# Design review: a minibinder for a rice NAC domain-containing protein

The target is a NAC domain-containing protein from Oryza.

Target sequence: MLFFPRPIPKDLITFYLPRLIAGKPTKDTEKFVCRADVYGSEPSDLAGKFAPVPRCEKGGRLFFTSCKRHKGSSTRKERTAGDGTWVRQNSKGVKNKAGVKVGETQNFRFKKDGSYTDWLMEEHHCCRQQAVAGDEEPVICRMYVSPRAPPDSAARQESAAFVQQKPAPQVSEPPCDKKKRDDVAEEAPAAA

Starting binder sequence: SKILKKILDIILNSYYKMIKSVLENTGDIEKVKSLMLDIMDIGYIYGGKNRKLFNKYFDKIAKVLDDYGLSWPEILALGEDEQ

Predicted complex (target, then binder):
């Protein structure tokens, strides 16, 4: 088993996404990028079905999915999922080594019953795919719990209640638990 | 634990220097992959309590790879096109 480096948006957009679109993922990609209709169910449901990336620092889940294309710039993009909504908080351009924009990461927070939850999502877009006409765009999503979420947050419990399709690990690992909630991510600052 | 972090830092720095040297002197990308896998194996055991230290060297290695037009996922995927 391996300790993987954090997938960065540039690599998601320029390496992983094109291979997934072409139907030629690498063996490591198959281990931690899941195929799902991310917008067909709520994050709690997805978290119950799909394992987090193993040994990943931030414990998120990666999905290859399709999203509806936006019809122009908007500060209030919304994507319905179950009885809730992913609400866009911000967007950041992604550049390659040469300084050329290759895509963007759109950051969302899940809202349900009139309140924001602690579920966050990065939606990674490739410029070449954004330029294609049609209803849906292939993307990679990272779904994760806000590092600022309190310990008793429903999202933390939902993320931890994963139903594994393999035997639960019986590992005496060194404790990594900290009382602090900061796993130190540049998460999207709250926006809404 | 202070001693463990020092030992890990020495080991990881040695791997980083070996990767840099292989890229500079031979360009043997299969050897680079082997060295990267060794670090990831060490990180399986020690990375949870030493995340900052492992991320430091992962970032240093990614930068050296980038200088040669390479990336972590490209190196890890080496040889898979032949399937």
């Amino acid at each position: 088993m391996l300790f993987f480096p954090r997938p960065i948006p540039k690599d998601l957009i320029t390496f992983y996404l094109p291979r997934l679109i072409a139907g030629k993922p690498t063996k490591d990609t198959e281990k931690f990028v899941c195929r799902a209709d991310v917008y067909g169910s709520e994050p709690s449901d997805l978290a119950g079905k799909f394992a987090p990336v193993p040994r990943c620092e931030k414990g998120g889940r990666l999905f290859f999915t399709s999203c509806k294309r936006h019809k122009g710039s908007s500060t209030r993009k919304e994507r319905t999922a179950g009885d809730g909504t992913w609400v866009r908080q911000n967007s950041k351009g992604v550049k390659n080594k040469a300084g050329v924009k290759v895509g963007e990461t759109q950051n969302f927070r899940f809202k349900k019953d009139g309140s924001y939850t602690d579920w966050l999502m990065e939606e990674h877009h490739c410029c070449r795919q954004q330029a294609v006409a049609g209803d849906e765009e292939p993307v990679i999503c990272r779904m994760y719990v806000s590092p600022r979420a309190p310990p008793d947050s429903a999202a933390r419990q939902e993320s931890a209640a994963f139903v594994q399709q393999k035997p639960a690990p019986q590992v005496s690992e060194p404790p990594c638990d900290k009382k602090k909630r900061d796993d130190v991510a540049e998460e999207a600052p709250a926006a809404a | 634990s202070k001693i463990l972090k020092k030992i890990l830092d020495i080991i990881l720095n040695s791997y980083y220097k070996m990767i840099k040297s292989v890229l500079e002197n031979t360009g043997d990308i299969e050897k680079v992959k082997s060295l990267m896998l060794d670090i990831m194996d060490i990180g399986y055991i020690y990375g949870g309590k030493n995340r900052k230290l492992f991320n430091k060297y992962f970032d240093k290695i990614a930068k050296v790879l980038d200088d040669y037009g390479l990336s972590w996922p490209e190196i890890l995927a080496l040889g898979e096109d032949e399937q």

Every structure and every effect on binding described here comes from computation, and none has been measured in an experiment.

## Binder helix 3 near target E57

The first mutant carries N55D, in helix 3 of the binder, and predicted binding is improved over the starting design. N55 only grazes target E57, and D55 holds no steady contact with the target. The gains appear elsewhere: binder L37 settles against target L2, and binder R51 forms a hydrogen bond to the backbone of target R55. A negative charge may suit a region that includes target R6 and R55, but the contacts of D55 itself do not explain the result. N55D is kept, and this mutant becomes the incumbent, the best design so far and the one on which the next mutation is made.

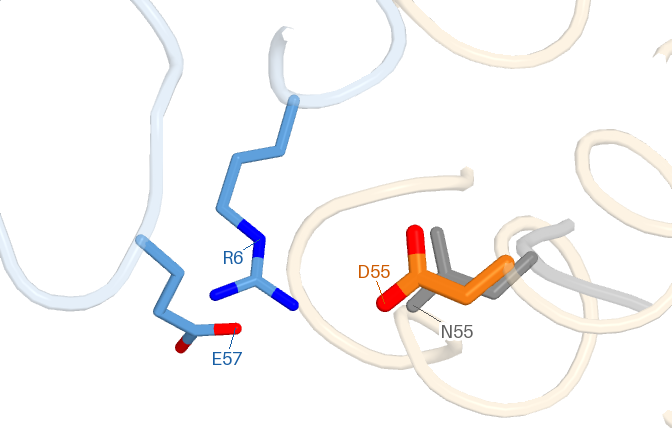
Binder mutation N55D with target R6 and E57, showing the old side chain in gray, the new one in orange and target residues in blue. Each close-up shows one of several predicted models, with close polar atoms joined by dashes; the discussion ignores those that don't recur across predictions.

## Binder helix 4 against target D11, F15 and Y16

P73S, in binder helix 4, is predicted to be severely damaging. In the incumbent, P73 nestles against target D11, F15 and Y16. With serine there, the binder cannot be placed on the target with confidence, so there are no new contacts to compare. A small polar side chain probably cannot replace the nonpolar ring that proline presents to the aromatic residues.

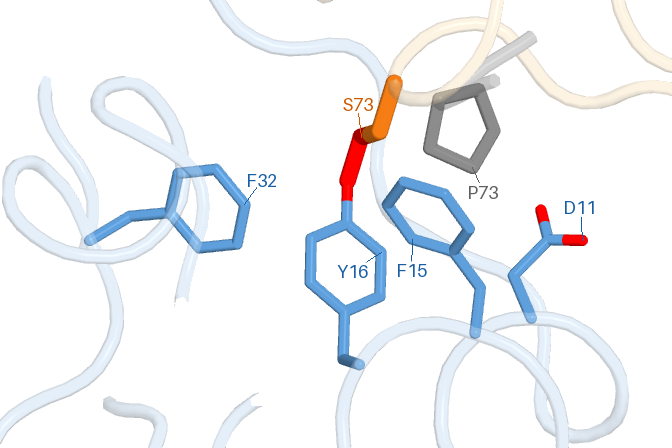
Binder mutation P73S with target D11, F15, Y16 and F32.

Placing phenylalanine at the same position, P73F, also greatly reduces predicted binding. Again no reliable complex emerges. Since a large hydrophobic residue fares as poorly as a small polar one, the site seems to depend on proline's compact shape, or on the way it restrains the backbone near the start of the helix. P73 stays.

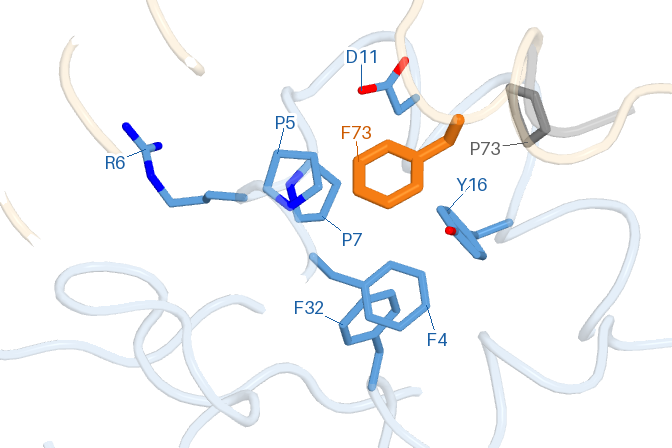
Binder mutation P73F with target F4, P5, R6, P7, D11, Y16 and F32.

The neighboring mutation E74D is expected to hurt badly. Binder E74 rests against target F15, whereas the aspartate mutant has no dependable docked arrangement. The charge is the same and the side chain is just one methylene shorter, which suggests that the reach of glutamate's aliphatic stem matters. Aspartate's lower preference for helices may contribute too. The incumbent keeps E74.

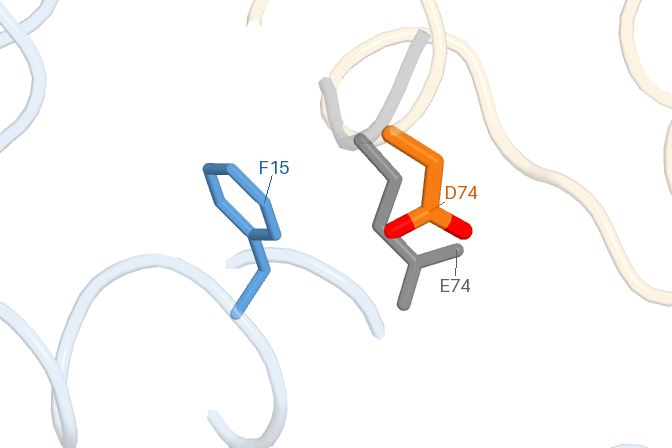
Binder mutation E74D with target F15.

## Acidic side chains near target K97 and R19

With D67E, in binder helix 3, predicted binding is essentially unchanged. D67 has only a glancing contact with target K97, and E67 makes a backbone hydrogen bond with that lysine. A polar contact of this kind may gain little over the bonds to water that it replaces. The mutation is not carried forward.

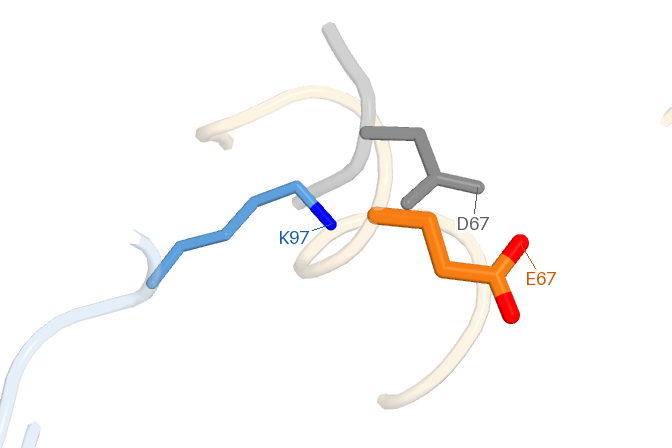
Binder mutation D67E with target K97.

D81N, in the loop at the binder's C terminus, is predicted to be tolerated, with no real gain or loss. D81 forms a salt bridge with target R19, while the neutral asparagine has no lasting partner. The bridge therefore appears to contribute little, as is common for ion pairs on mobile chain ends. The incumbent stands.

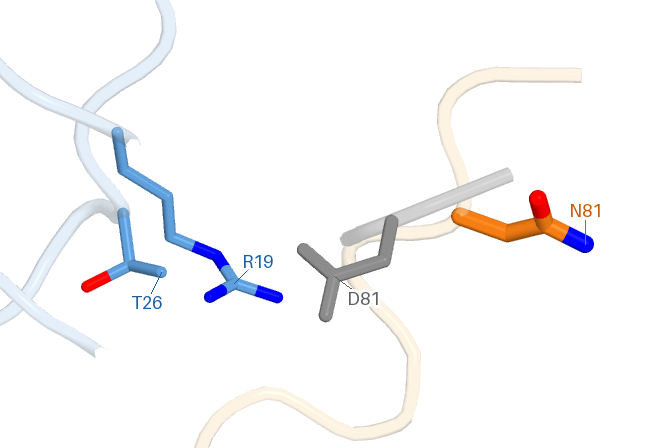
Binder mutation D81N with target R19 and T26.

## Around target F3 and F4

F54D, in binder helix 3, reduces predicted binding. F54 lies against target F3, and aspartate gives up that contact without making a steady one of its own. The binder also shifts on the target: its L37 and M40 come away from target L2, and the hydrogen bond between the backbones of binder M40 and target F3 breaks. A new salt bridge from binder D59 to target R6 does not make up the difference. The aromatic ring probably helps hold the target's N-terminal segment in register, and it is retained.

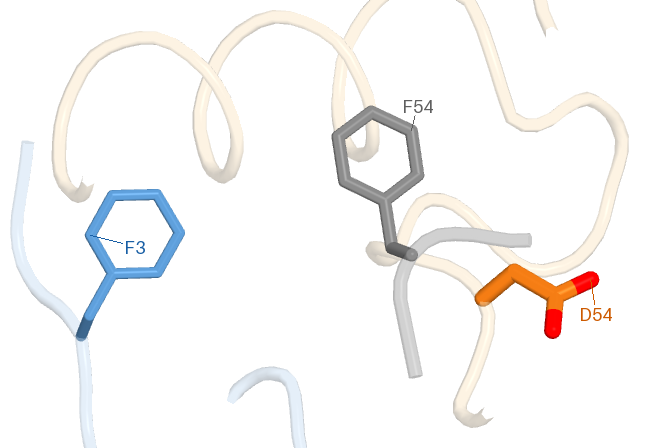
Binder mutation F54D with target F3.

In binder helix 2, G47Y is expected to hurt. Glycine scarcely reaches target F3, and tyrosine does pack against it. However, binder M40 loses its backbone hydrogen bond with F3. Binder R51 also loses its contact with F3 and its hydrogen bond to target R55, ending up near the like charge of target K58. The added ring seems to win its contact by displacing better ones, so G47 remains.

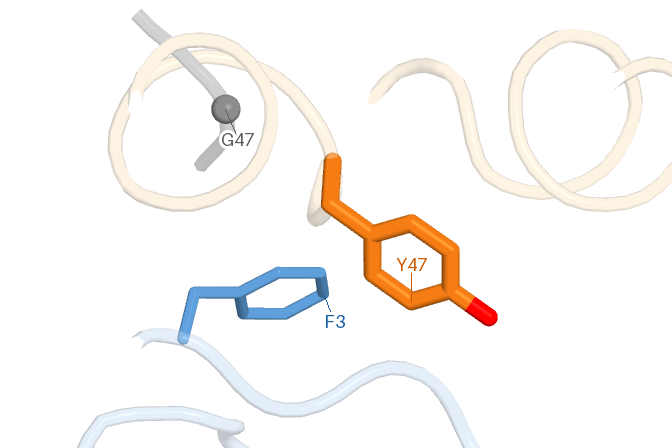
Binder mutation G47Y with target F3.

One helical turn earlier, G43I is predicted to be highly damaging. G43 also lies just within reach of target F3, and the isoleucine mutant yields no trustworthy model of the complex. A plausible reading is that glycine leaves room for the F3 ring and a branched side chain takes that room away. The mutant is set aside.

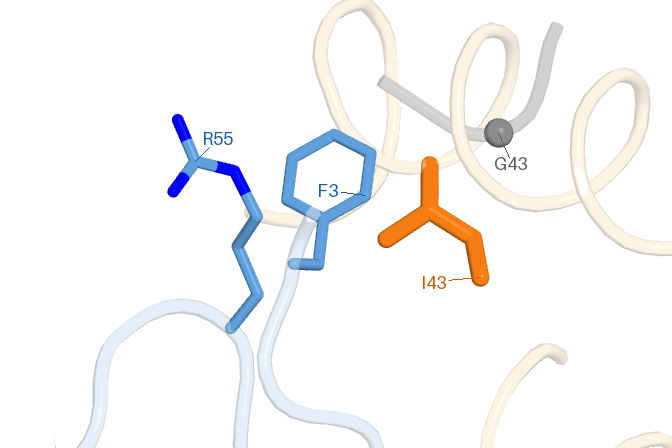
Binder mutation G43I with target F3 and R55.

For F58L, in binder helix 3, predicted binding is sharply reduced. F58 spans target F3 and P5 in the incumbent, but with leucine the binder's position becomes uncertain. Hydrophobic character alone appears insufficient here, and the broad, flat ring may be needed to cover both residues. F58 is retained.

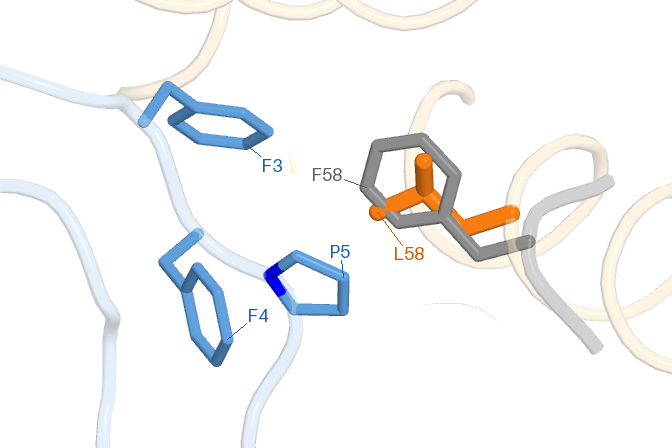
Binder mutation F58L with target F3, F4 and P5.

L76W, in binder helix 4, is predicted to be damaging. Leucine sits against target F4. Tryptophan instead leans on target D28 and hydrogen bonds to it, while binder L37 parts from target L2 and binder Y44 from target R55. Trading a nonpolar fit with F4 for contact with an acidic side chain looks like a poor exchange, and the incumbent is unaltered.

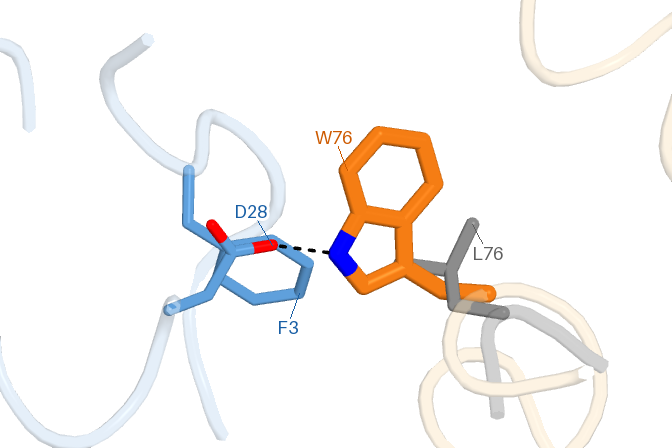
Binder mutation L76W with target F3 and D28, the old binder overlaid on the new pose.

The next mutant returns to helix 2 with G43A, and predicted binding is reduced. Alanine makes fuller contact with target F3 than glycine does, but binder F54 loses its hold on that ring, and binder R51 no longer bonds to the backbone of target R55. Even a methyl group seems to crowd F3, consistent with the larger penalty for isoleucine. Glycine stays.

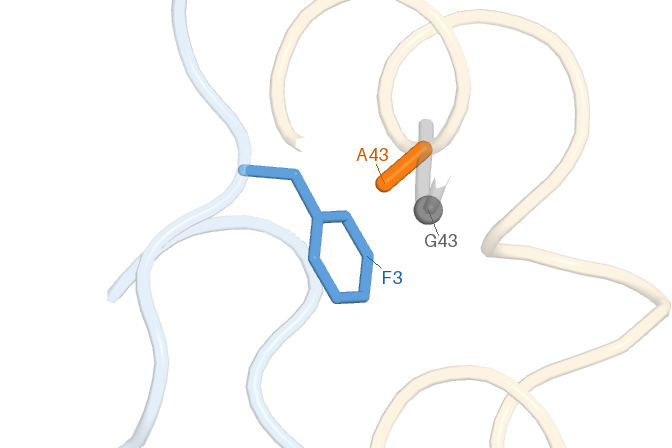
Binder mutation G43A with target F3.

## Target R55 and the N-terminal segment

R51E reverses a charge in binder helix 3 and is predicted to be advantageous. R51 touches target F3 and bonds to the backbone of target R55, but it places a positive charge among the target's arginines. E51 forms salt bridges with target R6 and R55. Binder D55 now pairs with target R55 as well, and binder F58 extends its packing to target F4.

The contacts of binder L37 with target L2 and binder Y44 with target R55 are lost, but the better charge match appears to outweigh them. The new incumbent carries N55D and R51E.

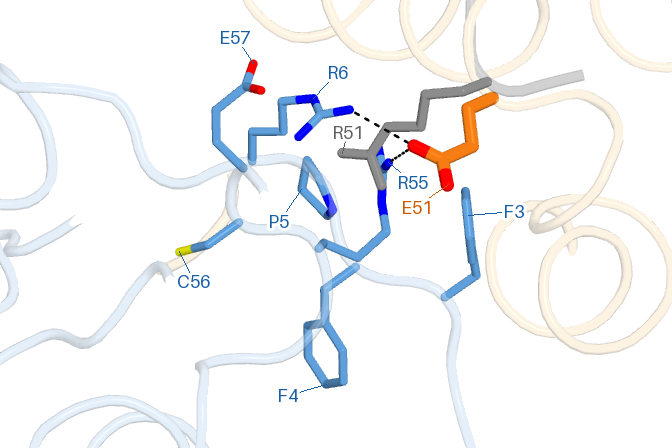
Binder mutation R51E with target F3, F4, P5, R6, R55, C56 and E57.

D41S, in binder helix 2, is expected to help. D41 only brushes target L2, and serine is in similarly light contact with target M1 and L2. The clearer change is in its neighbors, as binder L37 and Y44 both close onto L2. Removing a charge beside these nonpolar target residues may let the helix lie more snugly against them. D41S joins N55D and R51E in the incumbent.

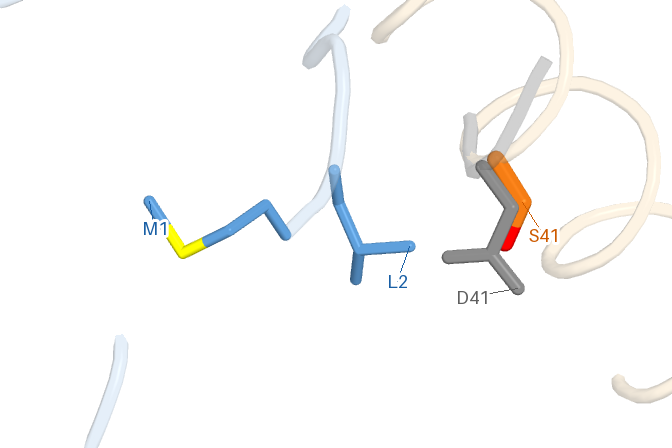
Binder mutation D41S with target M1 and L2.

When G43A is made on this incumbent, predicted binding is greatly reduced. As before, alanine presses on target F3 where glycine hardly meets it, and binder F54 loses the ring. This time the salt bridges from binder E51 to target R55 and from binder D55 to target R6 also disappear. The penalty may be larger because crowding at F3 now disturbs the adjacent charge network too. The mutation is dropped.

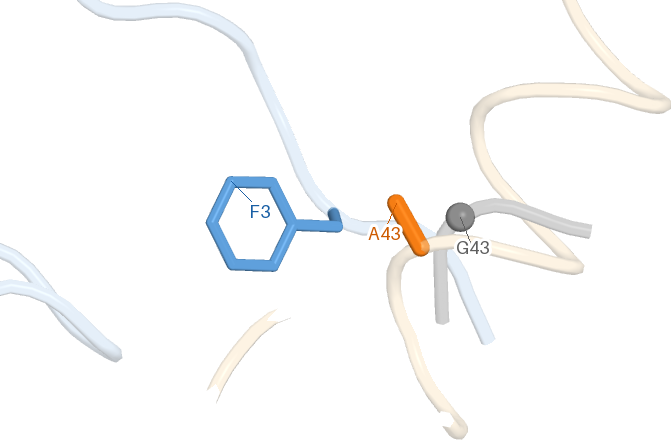
Binder mutation G43A beside target F3.

## Binder helix 4 against target F4 and F15

L76E is expected to hurt severely. Glutamate still reaches target F4, as leucine does, but it brings a negative charge close to target D28. Binder L37 and Y44 also lose their packing with target L2. Repulsion and a poorer match to the aromatic ring are the likely causes. Taken with the tryptophan mutant, this points to a medium-sized nonpolar residue at this position, and L76 is kept.

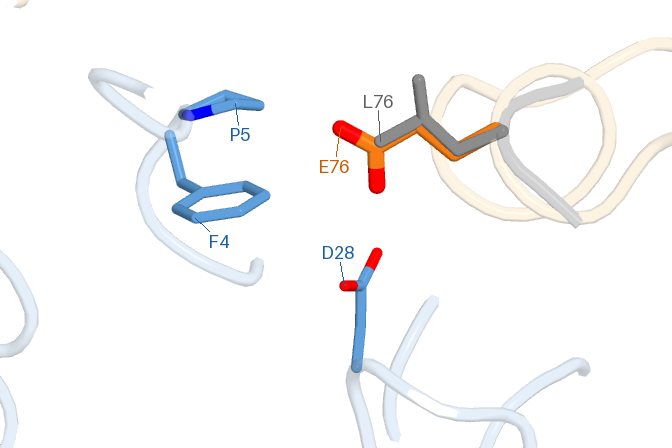
Binder mutation L76E with target F4, P5 and D28.

E74M leaves predicted binding about where it was. Methionine lies against target F15 as glutamate does, and the loss of contact between binder L37 and target L2 carries no evident cost. An uncharged residue of similar length is accepted where the shorter aspartate is not, which supports the inference that reach, and perhaps helix preference, matters more here than charge. The incumbent retains E74.

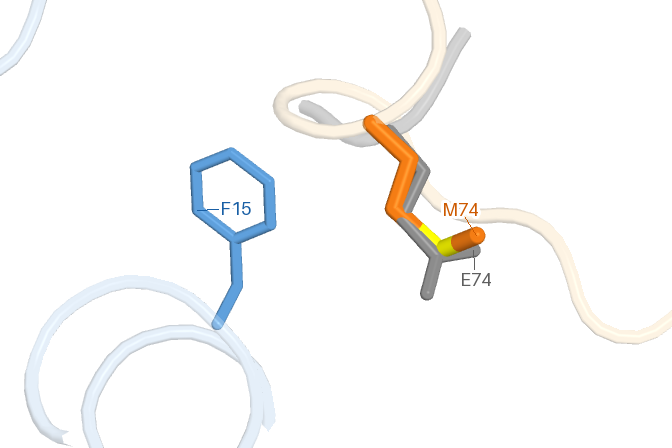
Binder mutation E74M with target F15.

## The whole interface

The best design of the series combines D41S, R51E and N55D. Its predicted binding is greatly improved over the start, and its interface is modelled with confidence.

Final binder sequence: SKILKKILDIILNSYYKMIKSVLENTGDIEKVKSLMLDIMSIGYIYGGKNEKLFDKYFDKIAKVLDDYGLSWPEILALGEDEQ

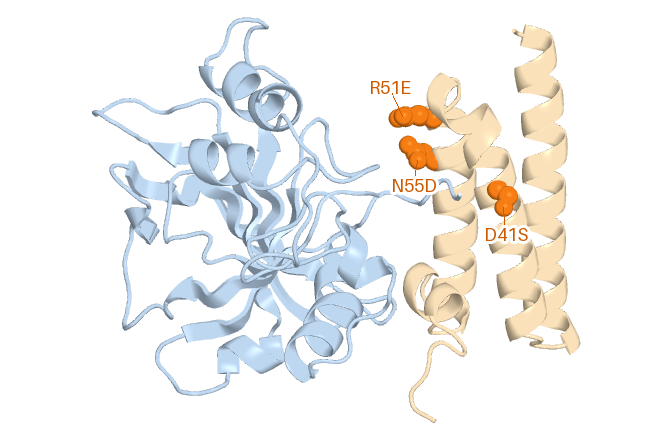
The final complex, with the target in pale blue, the binder in pale orange and the side chains that differ from the start as orange spheres.

The predictions favor a binder that wraps the target's N-terminal residues, M1 to P5, in nonpolar side chains. Aromatic rings are preferred at binder positions 54 and 58, and leucine at 76. Binder M40 packs against target L2, F3 and F4 and pairs its backbone with F3, while L37, Y44 and W72 complete the surface, although none of these binder residues is varied here. Space matters as well: glycine is favored at binder positions 43 and 47, and a small neutral serine is preferred to aspartate at 41.

Against target F15 and its neighbors, the predictions favor proline at binder position 73 and a long side chain, glutamate or methionine, at 74. Acidic residues are favored at binder positions 51 and 55, where they face target R6 and R55. The polar contacts at binder positions 67 and 81 appear less sensitive.

The changes to avoid, on these predictions, are adding bulk beside target F3, replacing binder F54, F58 or P73, shortening binder residue 74, and putting a bulky or acidic residue at 76 near target D28. A positive charge at binder position 51 is also disfavored. A new contact at the mutated residue is a poor guide by itself, because it can come at the expense of the packing and hydrogen bonds around it.